User: The target is a nuclear transport factor 2 family protein from Actinomycetota.

Target sequence: MTVAVAHELVELAHDVARAVSEHDVARLDELLAAEFTLQGAAGQLDRGAFVEAAAGPYEIDEFTYEEIDPEIYGNTAVLVSRYRQVARLDGRDLSHRMHVTDIWTRRDARWQLVRRHATIAGES

Starting minibinder: MSEELLERVRRLKMRFRGLFGELEKMIEEGRSKEEILEYIREAREYYKDYNPPATRELKEIEEELER

Here is the predicted structure of the unmutated complex.
Amino acid sequence: MTVAVAHELVELAHDVARAVSEHDVARLDELLAAEFTLQGAAGQLDRGAFVEAAAGPYEIDEFTYEEIDPEIYGNTAVLVSRYRQVARLDGRDLSHRMHVTDIWTRRDARWQLVRRHATIAGES
Amino acid sequence: MSEELLERVRRLKMRFRGLFGELEKMIEEGRSKEEILEYIREAREYYKDYNPPATRELKEIEEELER
């Protein structure tokens, strides 16, 4: 029965977005793996660059996971989602719907986000 | 478990691989109707606010199995 683990991962995904919107660097440090990388619509970020952006320049006014579906393979999880935000990065508009794939791994009984790949959704 | 159900679940897996991939596995393993309904009910409760389209599909399957 994996539904409880899937729900935990859904809550963790929300925690990442919430931590960014609140500029909660301490929470991000708990959620992100040391090797975290993001490949997104605006380019590539390593962990340090993402945390630096989240510390202030990345401002999320509103976010919603419209669909999210965790696939669990032992200590690895693949979360496929449709995510929408109203947001800015250094004043540049990042308000989009996105198709997001996140790779989480469980280490020492803790799920950590290792990789995020995001592409802009063509219609919504 | 009918072959029509398995085919439906396989189509849904293409869109919602996590939720319906697990359901497909349970059906292929020969899990009981009661076990499958238990999974569906838990998944619907946990995902009602996070994946409404998948939850609707699970509800329809639940209703069909309960007939």

All structures and outcomes here come from computed predictions of the interface, not from measured binding. What does the binder mutation Asn51Phe do?

Reply: Asn51, in a binder loop, rests against target Glu67 and hydrogen-bonds to the backbone of target Ile68. The mutation is predicted to be damaging. No reliable binding arrangement emerges, perhaps because phenylalanine cannot supply the amide's hydrogen bond. The starting design remains the parent sequence.

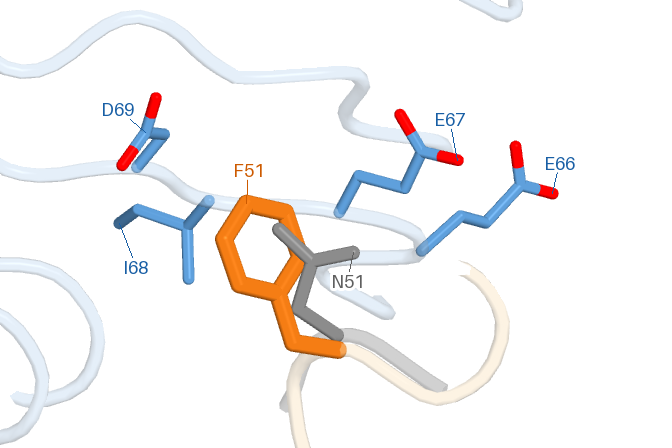
Binder Asn51Phe near target Glu66, Glu67, Ile68 and Asp69, with the old side chain gray, the new one orange and target residues blue. Only one of the repeated predictions is pictured each time, with dashes for its possible hydrogen bonds; the text goes by what most predictions agree on, which may be fewer bonds.

User: What about Tyr50Thr, next door?

Reply: Tyr50 touches target His7, Val10 and His14, hydrogen-bonds to target Glu11, and pairs backbones with target Ile68. Threonine is predicted to be advantageous, and this variant becomes the parent sequence. On the target, it gives up His7 and Glu11, keeps the other contacts and adds backbone pairing with Glu67, which binder Phe16 now also touches. A small, beta-branched residue may help the loop lie along the target strand.

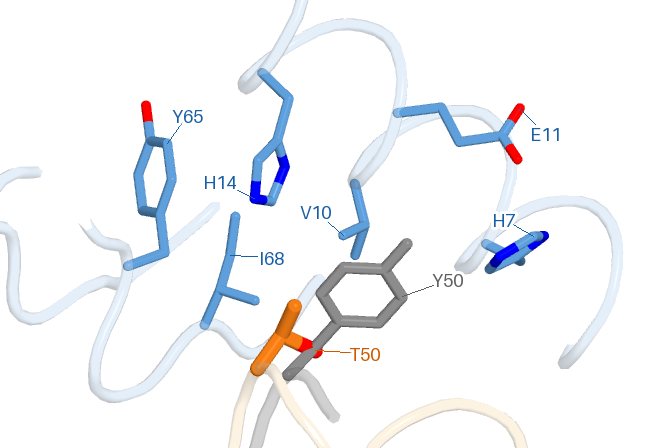
Binder Tyr50Thr with target His7, Val10, Glu11, His14 and Ile68.

User: How does Phe16Val fare?

Reply: This loop phenylalanine lies against target Glu67 and Asp69. Replacing it is predicted to be strongly damaging. The binder can no longer be placed with confidence, suggesting that valine is too short to cover the strand as the ring does.

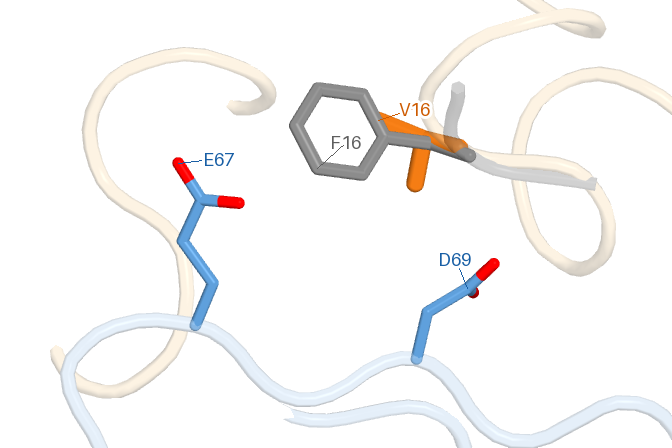
Binder Phe16Val beside target Glu67 and Asp69.

User: And Pro53Arg?

Reply: Pro53, in the binder's fourth helix, leans on target Glu67. Arginine is predicted to be tolerated, with no gain, so the parent sequence stays. It only grazes that glutamate, while binder Arg15 ends up near the like-charged target Arg82. The proline contact probably contributes little.

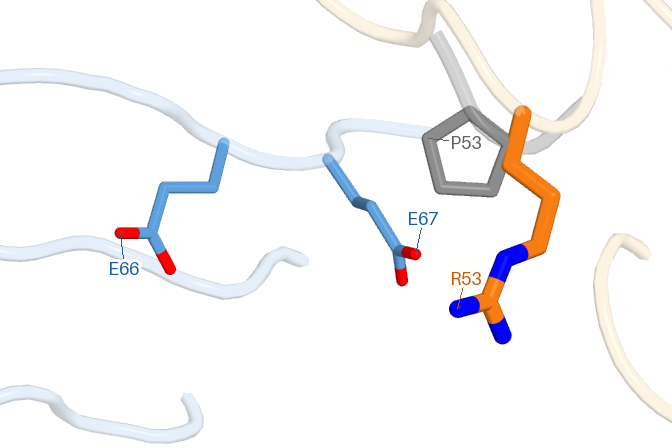
Binder Pro53Arg near target Glu66 and Glu67.

User: What happens with Asn51Ala?

Reply: The asparagine still contacts target Glu67 and bonds to the target's Ile68 backbone. This variant is predicted to be severely damaging and yields no dependable complex. Since a small replacement suffers as well as a bulky one, losing the amide is a likelier cause than crowding alone.

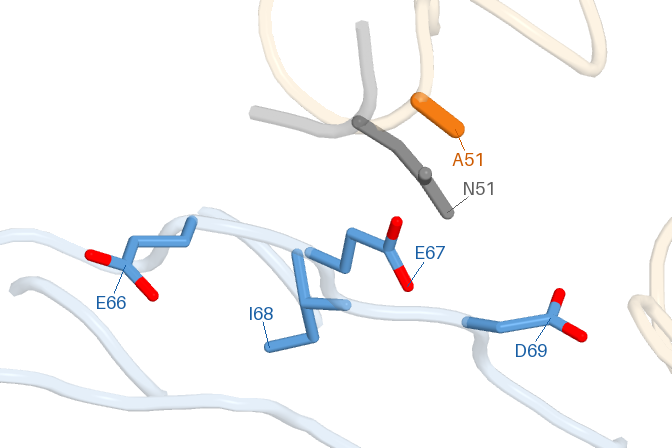
Binder Asn51Ala alongside target Glu66 through Asp69.

User: What does Glu22Arg change?

Reply: Glu22, in the binder's second helix, just brushes target Thr2. The charge reversal is predicted to be tolerated. Arginine hydrogen-bonds to the backbone of target Pro70 but brings no net benefit, possibly because fixing a flexible side chain has a cost. It is not carried forward.

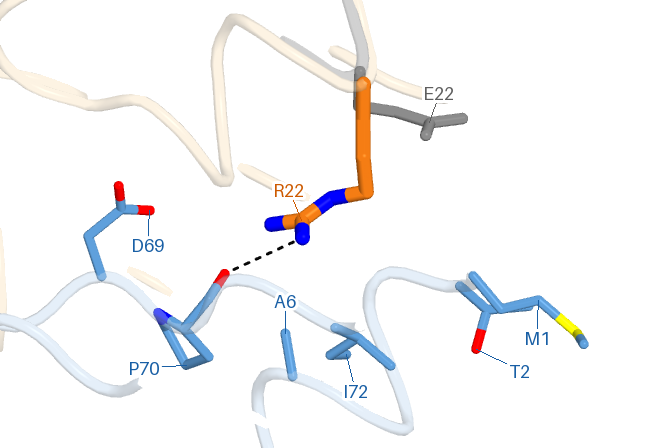
Binder Glu22Arg with target Met1, Thr2 and Pro70.

User: And Arg17Lys, in the same helix?

Reply: Arg17 hydrogen-bonds through its backbone to target Asp69 and lies against target Glu71. Lysine is predicted to be tolerated. Both contacts persist, so either long, positive side chain seems to serve. The parent sequence keeps arginine.

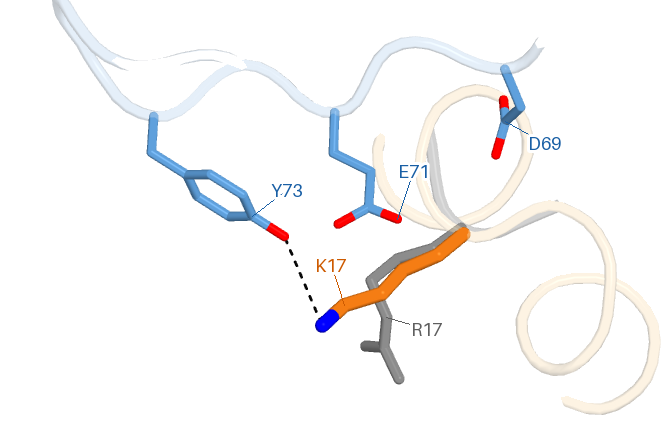
Binder Arg17Lys with target Asp69, Glu71 and Tyr73.

User: What is the effect of Gly18Ala?

Reply: Gly18, also in the second helix, makes its own backbone hydrogen bond to target Asp69. Adding a methyl group is predicted to be highly damaging, leaving the binder's placement uncertain. There may be no room for a side chain, or the backbone may need a shape that favors glycine.

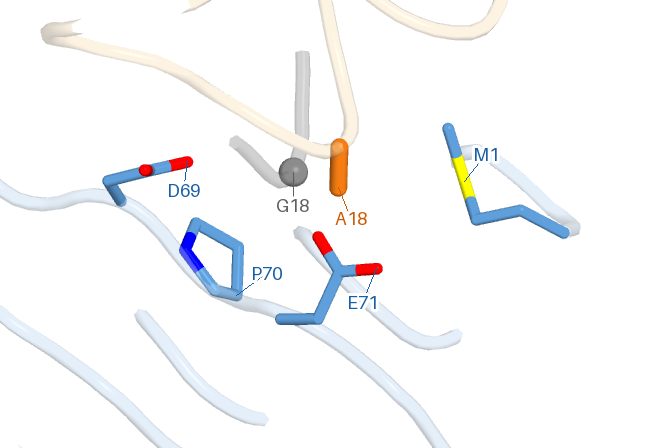
Binder Gly18Ala near target Met1, Asp69, Pro70 and Glu71.

User: How about Gly18Trp?

Reply: This replaces the same glycine, whose backbone bonds to target Asp69. Tryptophan, too, is predicted to be strongly damaging. No trustworthy complex results, which fits the idea that side chains disturb the close approach to the aspartate. Glycine stays.

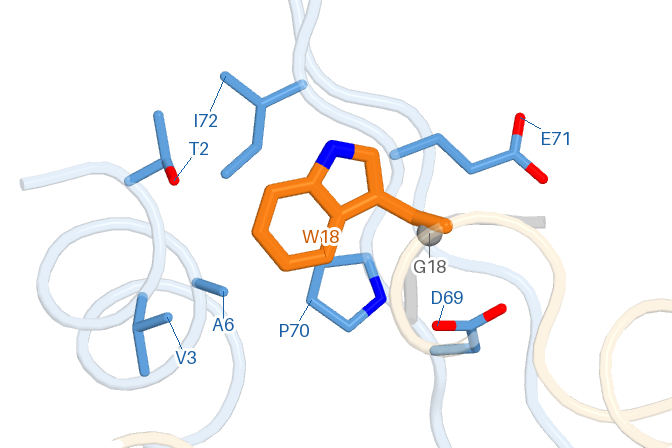
Binder Gly18Trp with target Val3, Ala6 and Asp69 through Ile72.

User: What does Pro53Ser do?

Reply: The proline sits against target Glu67, and exchanging it for serine is predicted to be tolerated. Serine hydrogen-bonds to that glutamate, but competition from water may cancel any benefit. The parent sequence is unchanged.

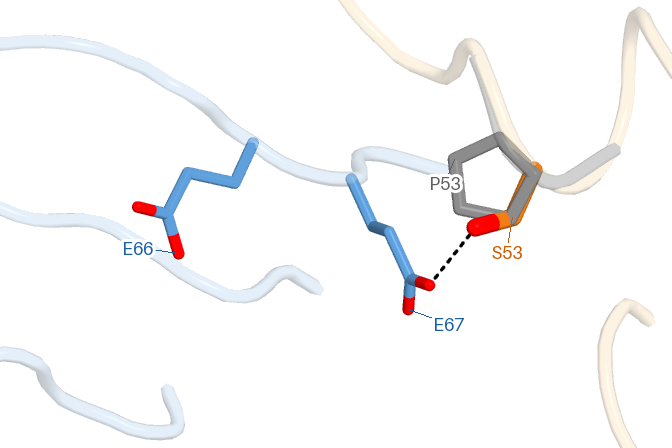
Binder Pro53Ser beside target Glu66 and Glu67.

User: And Pro53Ala?

Reply: Proline's contact with target Glu67 is again at stake. Alanine is predicted to be tolerated as well, and is not adopted. It scarcely reaches the glutamate, and binder Arg15 again approaches target Arg82. Similar outcomes from such different residues suggest a permissive position.

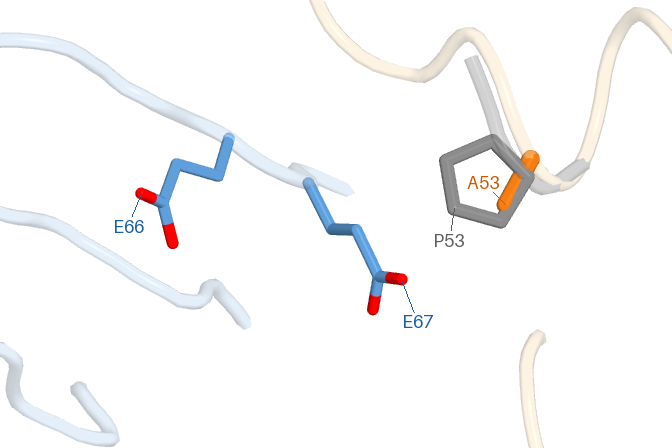
Binder Pro53Ala with target Glu66 and Glu67.

User: How does Leu19Ile compare with the parent sequence?

Reply: Leu19, in the second helix, also bonds through its backbone to target Asp69. The mutation is predicted to be advantageous and joins Thr50 in the parent sequence. The hydrogen bond remains, while binder Tyr47 loses contact with target Val10. These contacts do not explain the gain.

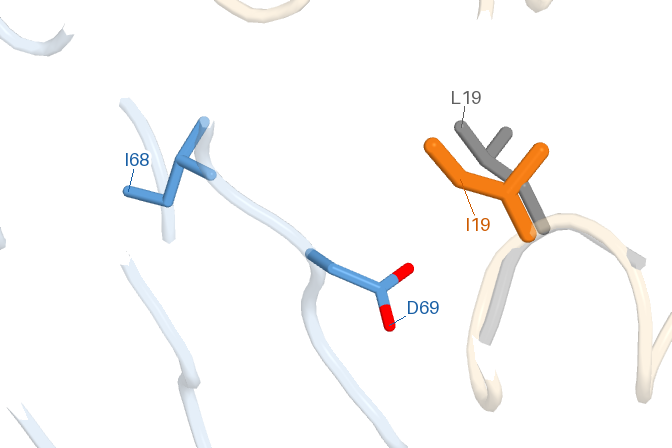
Binder Leu19Ile near target Ile68 and Asp69.

User: What if Thr50Tyr restores the original residue there?

Reply: In the current parent sequence, Thr50 engages the target only through backbone pairing with Glu67 and Ile68. Reverting is predicted to be damaging, so threonine stays. Tyrosine touches target Val10, His14 and Ile68 but pairs only with Ile68. In both directions, fuller strand pairing appears to outweigh the ring's extra contacts.

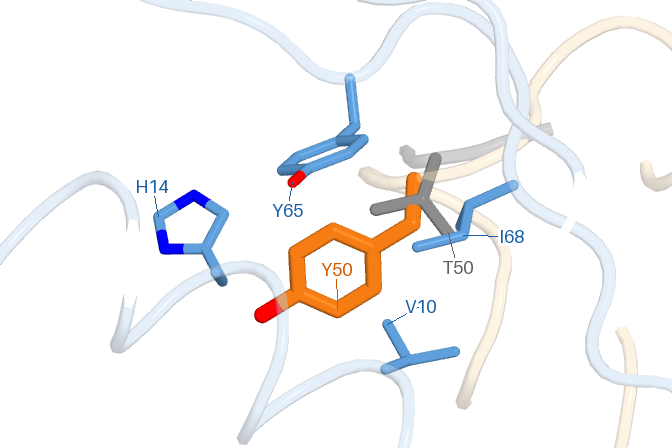
Binder Thr50Tyr with target Val10, His14, Tyr65 and Ile68.

User: What about Asn51Pro?

Reply: Asn51 retains its contact with target Glu67 and its bond to the target's Ile68 backbone. Proline is predicted to be severely damaging, with no well-defined docking. It lacks the side-chain amide and may also distort the loop.

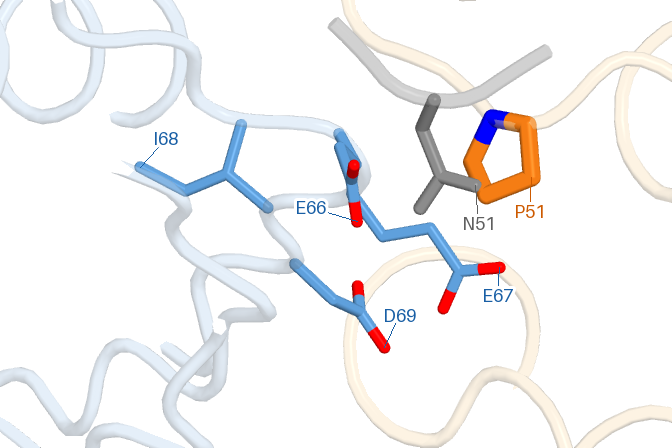
Binder Asn51Pro near target Glu66 through Asp69.

User: How does Tyr47Val turn out?

Reply: Tyr47, in the binder's third helix, covers target Ile68 and Pro70. This variant is predicted to be damaging and is set aside. Valine hardly reaches target Ile68. Binder Tyr46 picks up target Ala6 and Pro70, and binder Thr50 meets target Tyr65, but these contacts apparently cannot replace the ring's hydrophobic coverage.

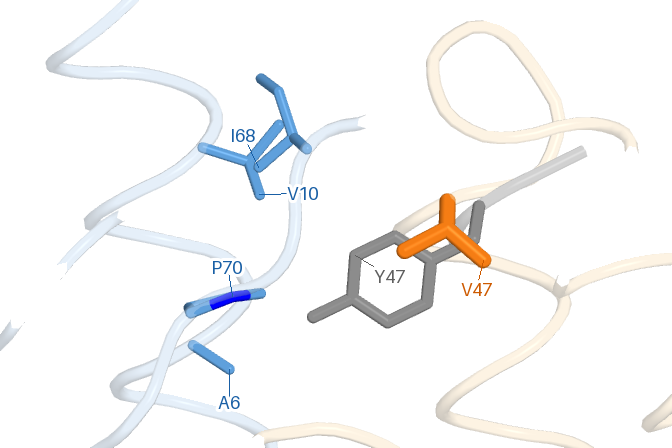
Binder Tyr47Val with target Ala6, Val10, Ile68 and Pro70.

User: And Asn51Lys?

Reply: This removes the asparagine that touches target Glu67 and bonds to the target's Ile68 backbone. It is predicted to be highly damaging. Despite the acidic target residues nearby, no credible complex emerges. As with the other replacements, the likely loss is a precisely placed amide, and asparagine is retained.

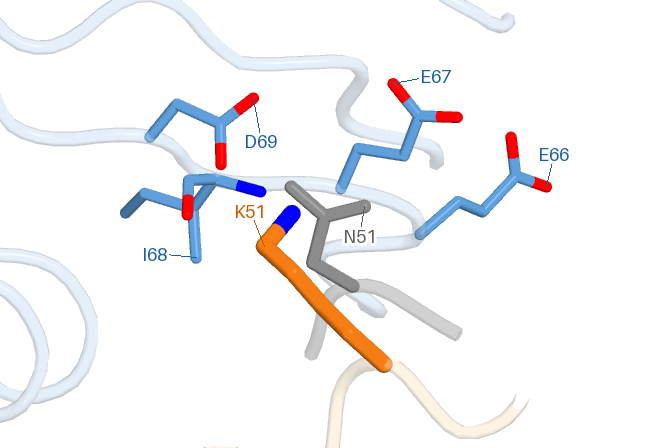
Binder Asn51Lys beside target Glu66 through Asp69.

User: What happens with Tyr46Leu?

Reply: Tyr46, in the third helix, rests on target Val3 and His7. Leucine is predicted to be strongly advantageous and enters the parent sequence. It keeps both contacts and adds target Ala6 and Val10, while binder Glu22 now touches target Met1. A compact, branched hydrocarbon probably fits among the small nonpolar residues of this target helix better than a long, flat ring.

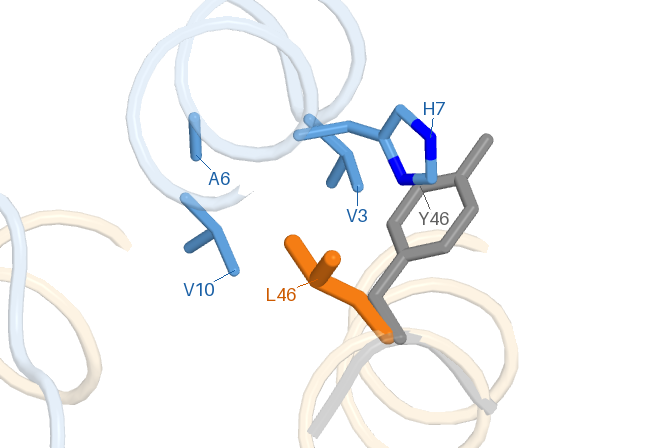
Binder Tyr46Leu with target Val3, Ala6, His7 and Val10.

User: Which design is best overall?

Reply: The variant combining Leu19Ile, Tyr46Leu and Tyr50Thr is predicted to be far better than the start, and its interface is modelled with confidence.

Final sequence: MSEELLERVRRLKMRFRGIFGELEKMIEEGRSKEEILEYIREARELYKDTNPPATRELKEIEEELER

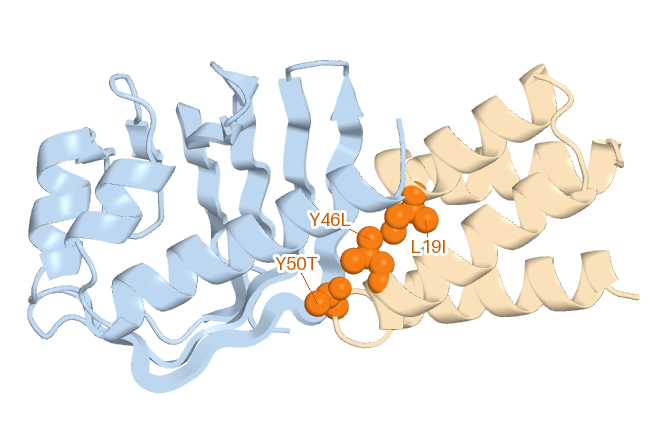
The whole final complex, with the target pale blue, the binder pale orange and side chains that differ from the start as orange spheres.

User: What does this target want from a binder?

Reply: The predictions favor close hydrogen bonding along the target strand from Glu67 to Asp69. The backbones of binder residues 17 to 19 meet target Asp69, with arginine or lysine at 17, glycine at 18 and isoleucine preferred to leucine at 19. Binder Thr50 and Asn51 bond to the strand's backbone, favoring a small branched residue followed by a short amide. Binder Arg15 forms a salt bridge with target Glu67, though no variant tests its value.

Around these bonds, the predictions favor aromatic cover from binder Phe16 and Tyr47, and a compact aliphatic Leu46 against target Val3, Ala6, His7 and Val10. Binder positions 22 and 53 accept the replacements tried, without gaining from new hydrogen bonds. The changes predicted to be worth avoiding in the binder are adding a side chain at 18, replacing Asn51, shrinking Phe16 or Tyr47 to valine, and restoring tyrosine at 46 or 50.